Designing an antibody Fv against riboflavin synthase

The target is riboflavin synthase from unclassified Enterobacteriaceae: MIIKTPNLFTSDLKKGDSIANNGCCLTISNINNDLLYYNIIKNTLNITTFKKLKKGDYLNVEKSLKLIDFIGGHLISGHITDIATIIKIKNYMNSKTIWFKPYHQSQMKYIIQKGSICIDGISLTIDKVYINKFSINLIPETIIKTSLASKKINQIVNIEVDLYTKIAVNTIEKLFFQ

The starting antibody has these heavy-chain and light-chain variable domains: VH: QVQLQESGPGLVAPSQSLSITCTVSGFSRTNYLDNWVRQPPGKGLEWLGMISGFGTKGYNSALKSRLSISKDNSKSQVFLKMNSLHTDDTARYYCARDENPYWDYWGQGTTLTVSS VL: DIVLTQSPASLSASVGETVTITCRASGNEDDFVAWYQQKQGKSPQLLVYYDDRLFDGVPSRFSGSGSGTQYSLKINSLQPEDFGSYYCQHEYKNTYTFGGGTKLEIK

Predicted starting complex, target first:
Amino acid sequence: MIIKTPNLFTSDLKKGDSIANNGCCLTISNINNDLLYYNIIKNTLNITTFKKLKKGDYLNVEKSLKLIDFIGGHLISGHITDIATIIKIKNYMNSKTIWFKPYHQSQMKYIIQKGSICIDGISLTIDKVYINKFSINLIPETIIKTSLASKKINQIVNIEVDLYTKIAVNTIEKLFFQ
Amino acid sequence: QVQLQESGPGLVAPSQSLSITCTVSGFSRTNYLDNWVRQPPGKGLEWLGMISGFGTKGYNSALKSRLSISKDNSKSQVFLKMNSLHTDDTARYYCARDENPYWDYWGQGTTLTVSS
Amino acid sequence: DIVLTQSPASLSASVGETVTITCRASGNEDDFVAWYQQKQGKSPQLLVYYDDRLFDGVPSRFSGSGSGTQYSLKINSLQPEDFGSYYCQHEYKNTYTFGGGTKLEIK
């Protein structure tokens, strides 16, 4: 996979560095000016949106693993836990509500109303939670700054559930439901 | 091939309990929900309840006190139990696969008659 | 509890006509609507899901639409095989409700 990046994005990067692409951490295999090259293994293709990428698609790219870059949201590891399909979009004057259905229903135990979730690398607050689907409200700042607002129904996104929520749920399951 | 098939007692006396089994095949037992619905003769569809792939349940609020839904994923079976039957419970009972919120495959249904 | 009002309860139309069936929910915006066709003596079959998406294999003369609490199923250029009953279905907070049904008779 080859990505064209904004001006000077690659200036402090080298082969072997990790970059989040729509919330998925990938290792740079080569750099040529503003182009980043990645080798994507089959497992990563199977669990992420990269299977359906087309030439000219936009990605949210983020330099990973710098503590000063984590300000403004929950901590994001860059380890995708599932993909989700956009199943409904409601547009309002100053906001947008998007409904997502995770590919694996088991992910819903980690998706808690008013909790945090990372969608295509964007830290967001969970609005509504149903059995196998959840919603996000996009505020005007997020609509302007990200590719998420341009997504359409039936498109898929990468999701990463909140690490602290995952640890808490999994620990409780091991202690009380052996 | 996705298949659902209901089996039940056919005829039950009033005040007794109903037990219907839906036997399913051809789809993931954890990624789909299972629903129960009934249709009295000549009338519309009435949702009874559902069970998720991991055992979360929802019931029609008007019938909740009499209903119990369970499943056994190892046997690919879903169970509907209804207590305290009366003649108004006479209907055709269906199970359906649910992609939440839409039901793409339905069983053929089984008829329950509640009569003395 | 959500009340789902489907209208009309009965409808008679000729082959080639266009008909519309409506479904009104008793009001919130977090819902999902589907439409089913049931032919006499058969199980219901999915036509439309996620308010306006046509299920695979359903003829393009069927279409769903809606916003807020008002939803419609439209059948363009009726065919003889379109005779039967139609149901809207509403999903809200893991609870399903069906409309009362519409019996479509084709002359």

Numbering runs sequentially along each chain, not by an antibody scheme. The site is rich in lysines. The light chain faces target strands bearing K88, K90, K128 and K133, along with I87, W99 and Y130. The heavy chain meets target K101, the loop holding I131 and N132, and the helix holding Q105. Every structure and binding outcome here is predicted, and none is measured. Each trial mutates the best design so far, called the parent sequence.

Trial 1 is heavy-chain G53->I + N100->R. The glycine backbone hydrogen-bonds to target Q105, while the asparagine rests on target N132 and bonds to K133. Relative to the parent sequence, the variant is predicted to bind better, and both mutations are kept. The isoleucine only grazes Q105, and the arginine lies against target Y103. Heavy-chain N31 and light-chain Y50 gain packing, although heavy-chain E99 loses its salt bridge to target K101. Laying a long arginine along an aromatic ring may help, but neither mutation is tested alone.

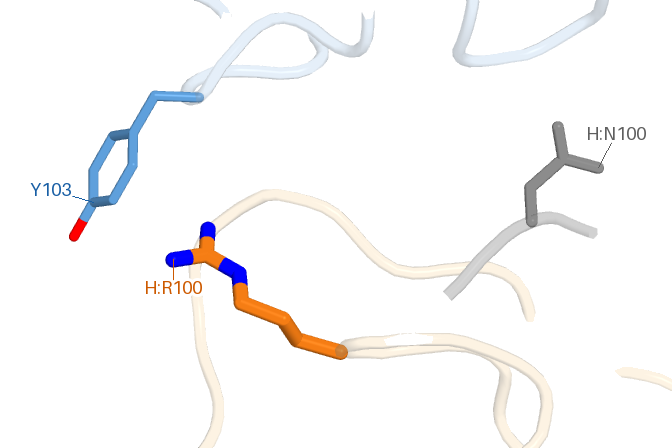
Heavy-chain N100->R is shown near target Y103 with the old binder overlaid on the new pose, the old side chain gray, the new one orange and the target blue. These views use one predicted model apiece and draw its polar contacts as dashes; the discussion ignores those that don't recur across predictions.

Trial 2 is heavy-chain Y32->S + light-chain F32->V. The tyrosine skims target Q105, whereas the phenylalanine sits among target I87, K88, W99, Y130 and K133. With these mutations, the parent sequence is predicted to be roughly matched as a binder, so it stays. The serine still skims Q105, and the valine just reaches I87 and K88. New contacts, including light-chain Y49 with target N154 and light-chain Y50 with target I153, may offset the missing ring.

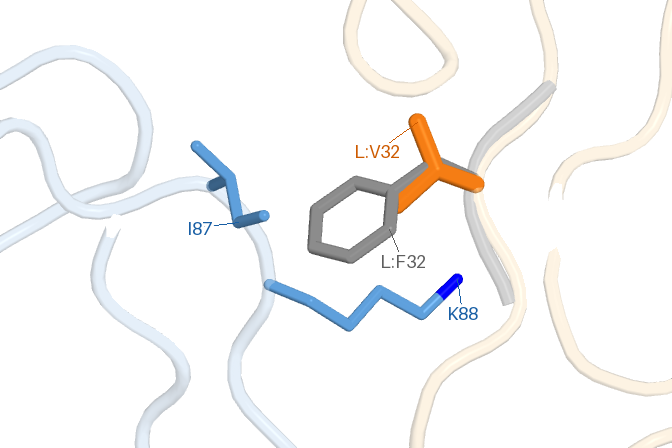
Light-chain F32->V is shown with target I87 and K88, the old binder overlaid on the new pose.

Trial 3 is heavy-chain N31->S + light-chain F32->V. The asparagine leans on target Q105, and the phenylalanine occupies its patch around target W99. Introduced into the parent sequence, the pair produces a large loss in predicted binding and is dropped. No reliable complex emerges, so contacts cannot explain the difference from trial 2. Tolerance of the valine may depend on the accompanying mutation, or the serine may itself be costly.

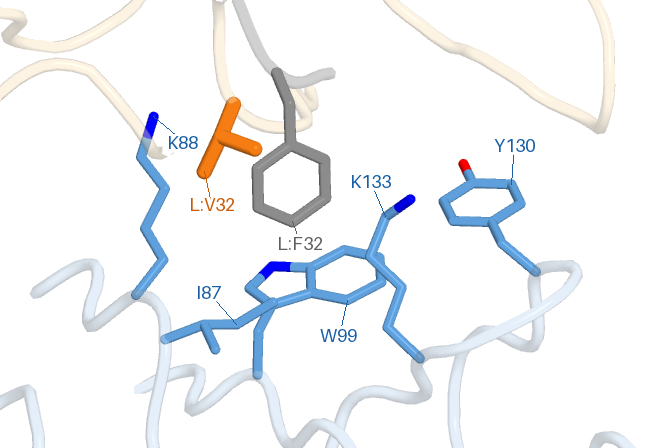
Light-chain F32->V is shown with target I87, K88, W99, Y130 and K133.

Trial 4 is light-chain E91->L. The glutamate lies against target Y130 and forms a salt bridge with K133. The variant is modelled to engage the target far less strongly than the parent sequence does, and is set aside. Its placement on the target is uncertain. Leucine can pack but cannot balance a charge, so it plausibly leaves K133 without a partner inside the interface.

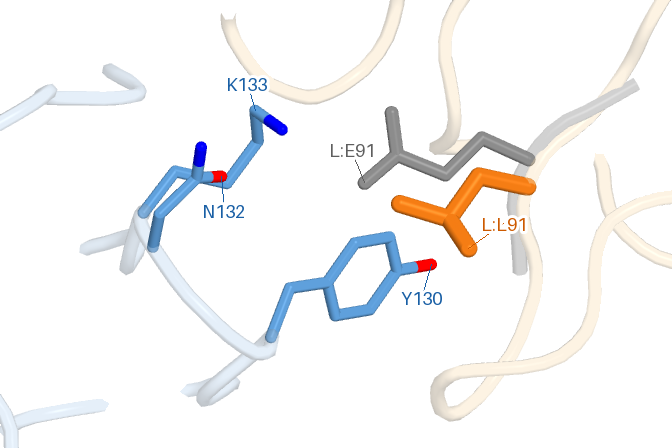
Light-chain E91->L is overlaid on the parent's pose beside target Y130, N132 and K133.

Trial 5 is heavy-chain S52->H + T56->D. The serine hardly reaches target Q105, and the threonine rests on target I131. This variant is expected to bind more avidly than the parent sequence, and replaces it. The histidine hydrogen-bonds to Q105 and packs against both Q105 and I131, while the aspartate only brushes I131. A larger polar ring seems to span a gap that serine cannot, though the aspartate may also contribute.

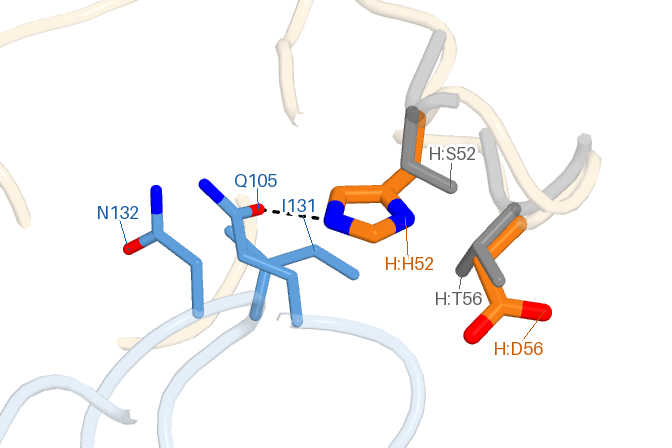
Heavy-chain S52->H + T56->D is shown with target Q105, I131 and N132.

Trial 6 is light-chain F32->Y + Y92->R. The phenylalanine fills the patch around target W99, and the tyrosine being replaced grazes target Y130. Against the target, this form is predicted to perform far worse than the parent sequence, which stays. There is no dependable structure to inspect. The added hydroxyl may crowd the patch, or nearby target lysines may repel the arginine.

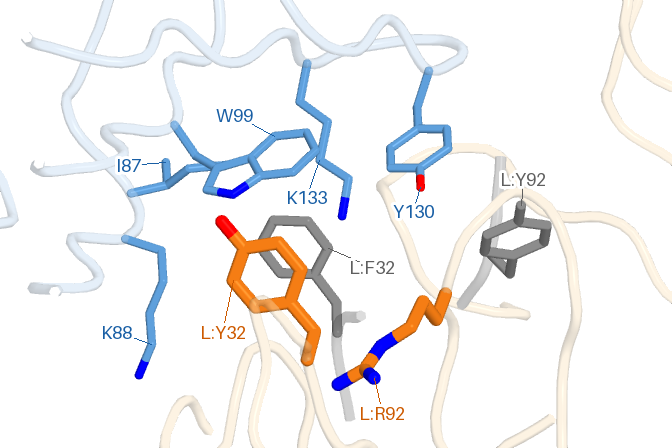
Light-chain F32->Y + Y92->R is shown with target I87, K88, W99, Y130 and K133.

Trial 7 is heavy-chain Y102->H + light-chain R53->I. The tyrosine brushes target K133. The arginine lies on target I153 and hydrogen-bonds to N154 and the I87 backbone. Relative to the parent sequence, the variant is predicted to bind about the same, and it is not kept. The histidine grazes target K101, and the isoleucine retains only the I153 packing. The arginine's bonds therefore look dispensable, although rearranged heavy-chain contacts around target Q105 may mask a cost.

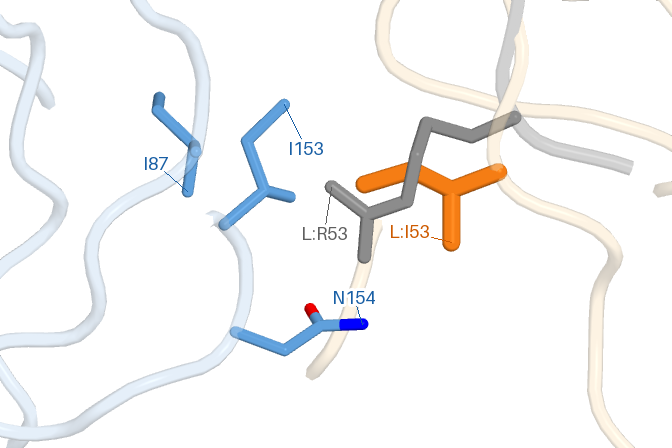
Light-chain R53->I is shown with target I87, I153 and N154.

Trial 8 is heavy-chain N31->Y + light-chain R53->W. In this parent, the asparagine hydrogen-bonds to the backbone of target Y103 and Q105 and packs against H104 and Q105. The arginine sits as before. With these mutations, the parent sequence is expected to remain the better binder, so it stays. The tyrosine rests on target H104 and Q105, and the tryptophan on target I153 and N154, but both positions lose their hydrogen bonds. Bulk appears to be a poor substitute for polar contacts at one or both sites.

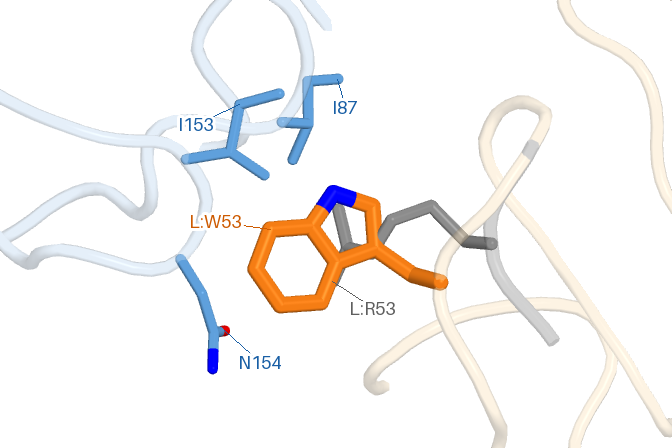
Light-chain R53->W is shown with target I87, I153 and N154.

Trial 9 is heavy-chain H52->T + light-chain F32->Q. The histidine bridges target Q105 and I131, and the phenylalanine holds the patch around target W99. Introduced into the parent sequence, the pair produces a steep loss in computed binding and is discarded. The variant cannot be placed with confidence. Each chain gives up a well-packed ring, and either loss could be responsible.

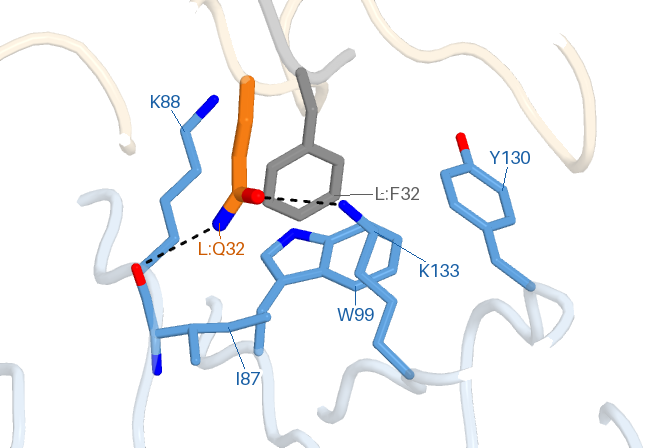
Light-chain F32->Q is shown with target I87, K88, W99, Y130 and K133.

Trial 10 is light-chain E91->Y + K93->G. Both old residues touch target Y130, and the glutamate pairs with target K133. The variant is predicted to engage the target far less strongly than the parent sequence does, and is dropped. No trustworthy pose results. As in trial 4, removing the charge partner of K133 is a likely cause, though glycine may also loosen the loop.

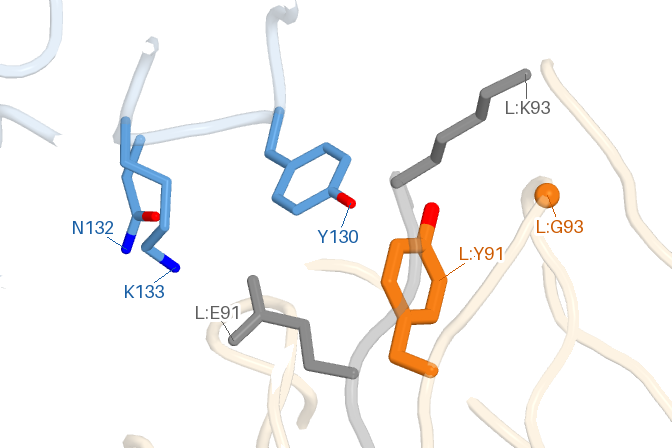
Light-chain E91->Y + K93->G is shown with target Y130, N132 and K133.

Trial 11 is heavy-chain F54->D. The phenylalanine lies against target Q105 and S106. This variant is predicted to bind more avidly than the parent sequence, and is carried forward. The aspartate makes only glancing contact with target M108 and K109, while light-chain K93 gains a backbone-to-backbone hydrogen bond with target I131. An acid probably suits this polar, lysine-bearing helix better than a hydrophobic ring does, although it forms no salt bridge there.

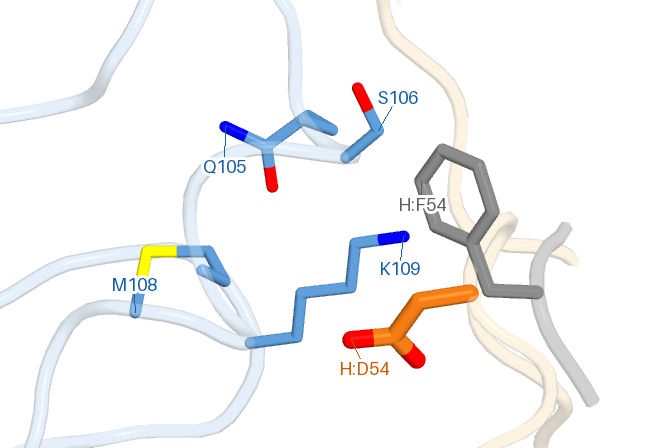
Heavy-chain F54->D is shown with target Q105, S106, M108 and K109.

Trial 12 is heavy-chain N31->S + D98->Y. The asparagine leans on target Q105, and the aspartate forms a salt bridge with target K101 and a hydrogen bond with N132. Against the target, this form is predicted to perform far worse than the parent sequence, which stays. The serine still packs against Q105 and bonds to its backbone. The tyrosine touches K101 and keeps the bond to N132, but the salt bridge is gone and heavy-chain R100 now sits close to K101. Repulsion between these positive charges is a plausible cause. The serine is not cleared, however, since it also appears in trial 3.

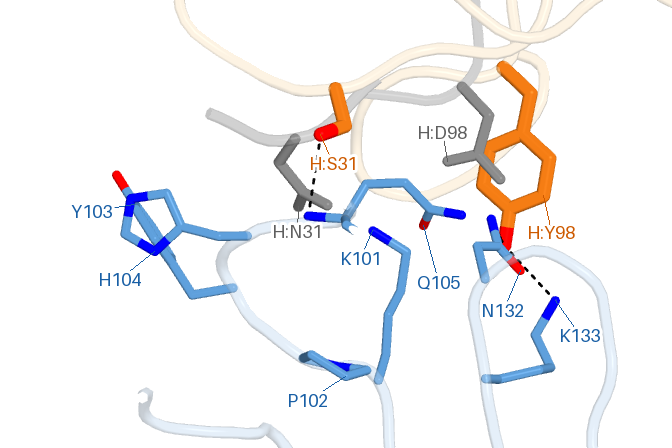
Heavy-chain N31->S + D98->Y is shown with target K101 through Q105, N132 and K133.

Trial 13 is light-chain R53->Q + K93->N. The arginine rests on target I153 and bonds to N154, while the lysine lies against target Y130 and shares a backbone bond with I131. Relative to the parent sequence, the variant is modelled to bind better, and both mutations are kept. The glutamine preserves the N154 bond, and the asparagine's backbone bonds to Y130. Heavy-chain H52 and D56 gain contacts with target I131. Shedding positive charge near a lysine-rich surface may explain the gain, but the credit cannot be divided.

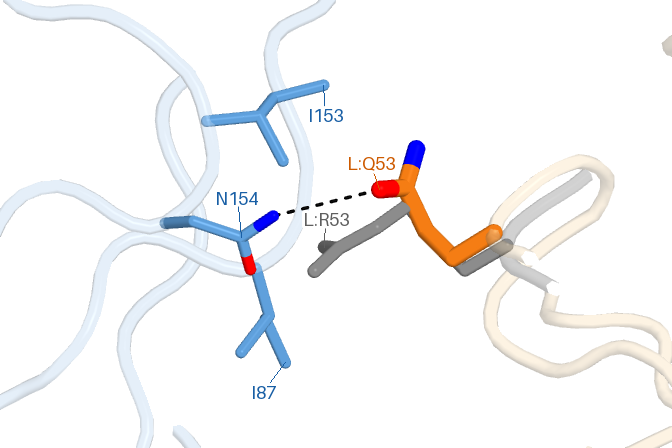
Light-chain R53->Q is shown with target I87, I153 and N154.

Trial 14 is light-chain F32->D. The ring still contacts target I87, K88, W99, Y130 and K133. With this mutation, the parent sequence is expected to be by far the better binder, and it stays. The variant has no convincing pose. Despite the neighbouring lysines, the position seems to need nonpolar packing, which valine can partly supply and aspartate cannot.

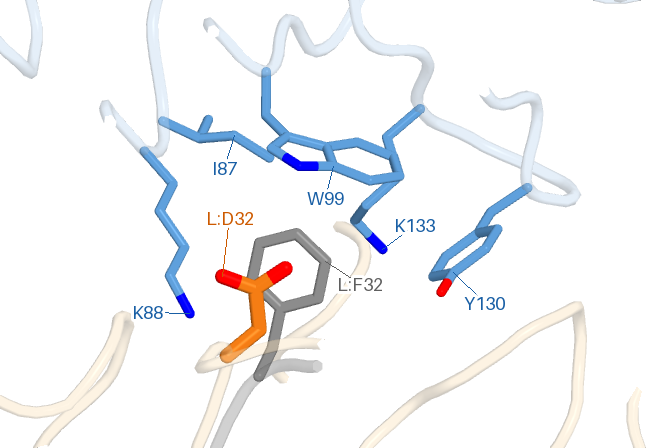
Light-chain F32->D is overlaid on the parent's pose beside target I87, K88, W99, Y130 and K133.

The best design comes from trial 13 and is predicted to bind far better than the start, with a confidently modelled interface. It carries heavy-chain S52->H + G53->I + F54->D + T56->D + N100->R and light-chain R53->Q + K93->N.

Its sequence is: VH: QVQLQESGPGLVAPSQSLSITCTVSGFSRTNYLDNWVRQPPGKGLEWLGMIHIDGDKGYNSALKSRLSISKDNSKSQVFLKMNSLHTDDTARYYCARDERPYWDYWGQGTTLTVSS VL: DIVLTQSPASLSASVGETVTITCRASGNEDDFVAWYQQKQGKSPQLLVYYDDQLFDGVPSRFSGSGSGTQYSLKINSLQPEDFGSYYCQHEYNNTYTFGGGTKLEIK

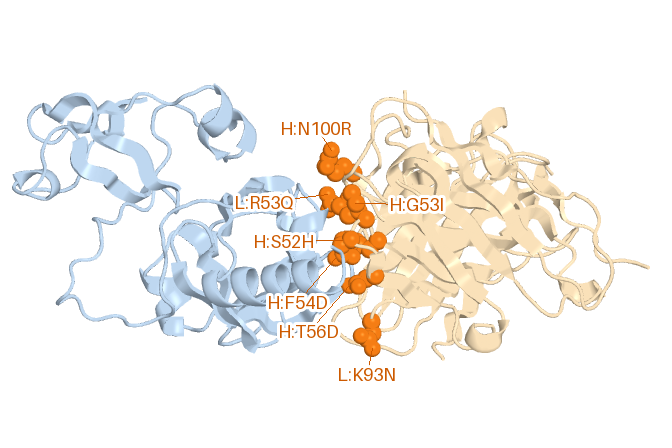
The final complex is shown with the target pale blue, the binder pale orange and the mutated side chains as orange spheres.

The predictions favor a binder that meets the target's lysines with acids, particularly light-chain E91 opposite K133 and probably heavy-chain D98 opposite K101. Light-chain D30, D31 and D51 add salt bridges, though they are untested. Light-chain position 32 is best left as phenylalanine, with valine tolerated in only one pairing. Heavy-chain L33, M50 and H52 cover target I131, while heavy-chain N31 and H52 offer hydrogen bonds to target Q105. An acid is favored at heavy-chain 54, and paired mutations support arginine at heavy-chain 100, against target Y103, and neutral amides at light-chain 53 and 93. The changes to avoid, by these predictions, are removing the acids that face target K101 and K133, making light-chain 32 polar or charged, and trading the hydrogen bonds of heavy-chain 31 and light-chain 53 together for aromatic bulk.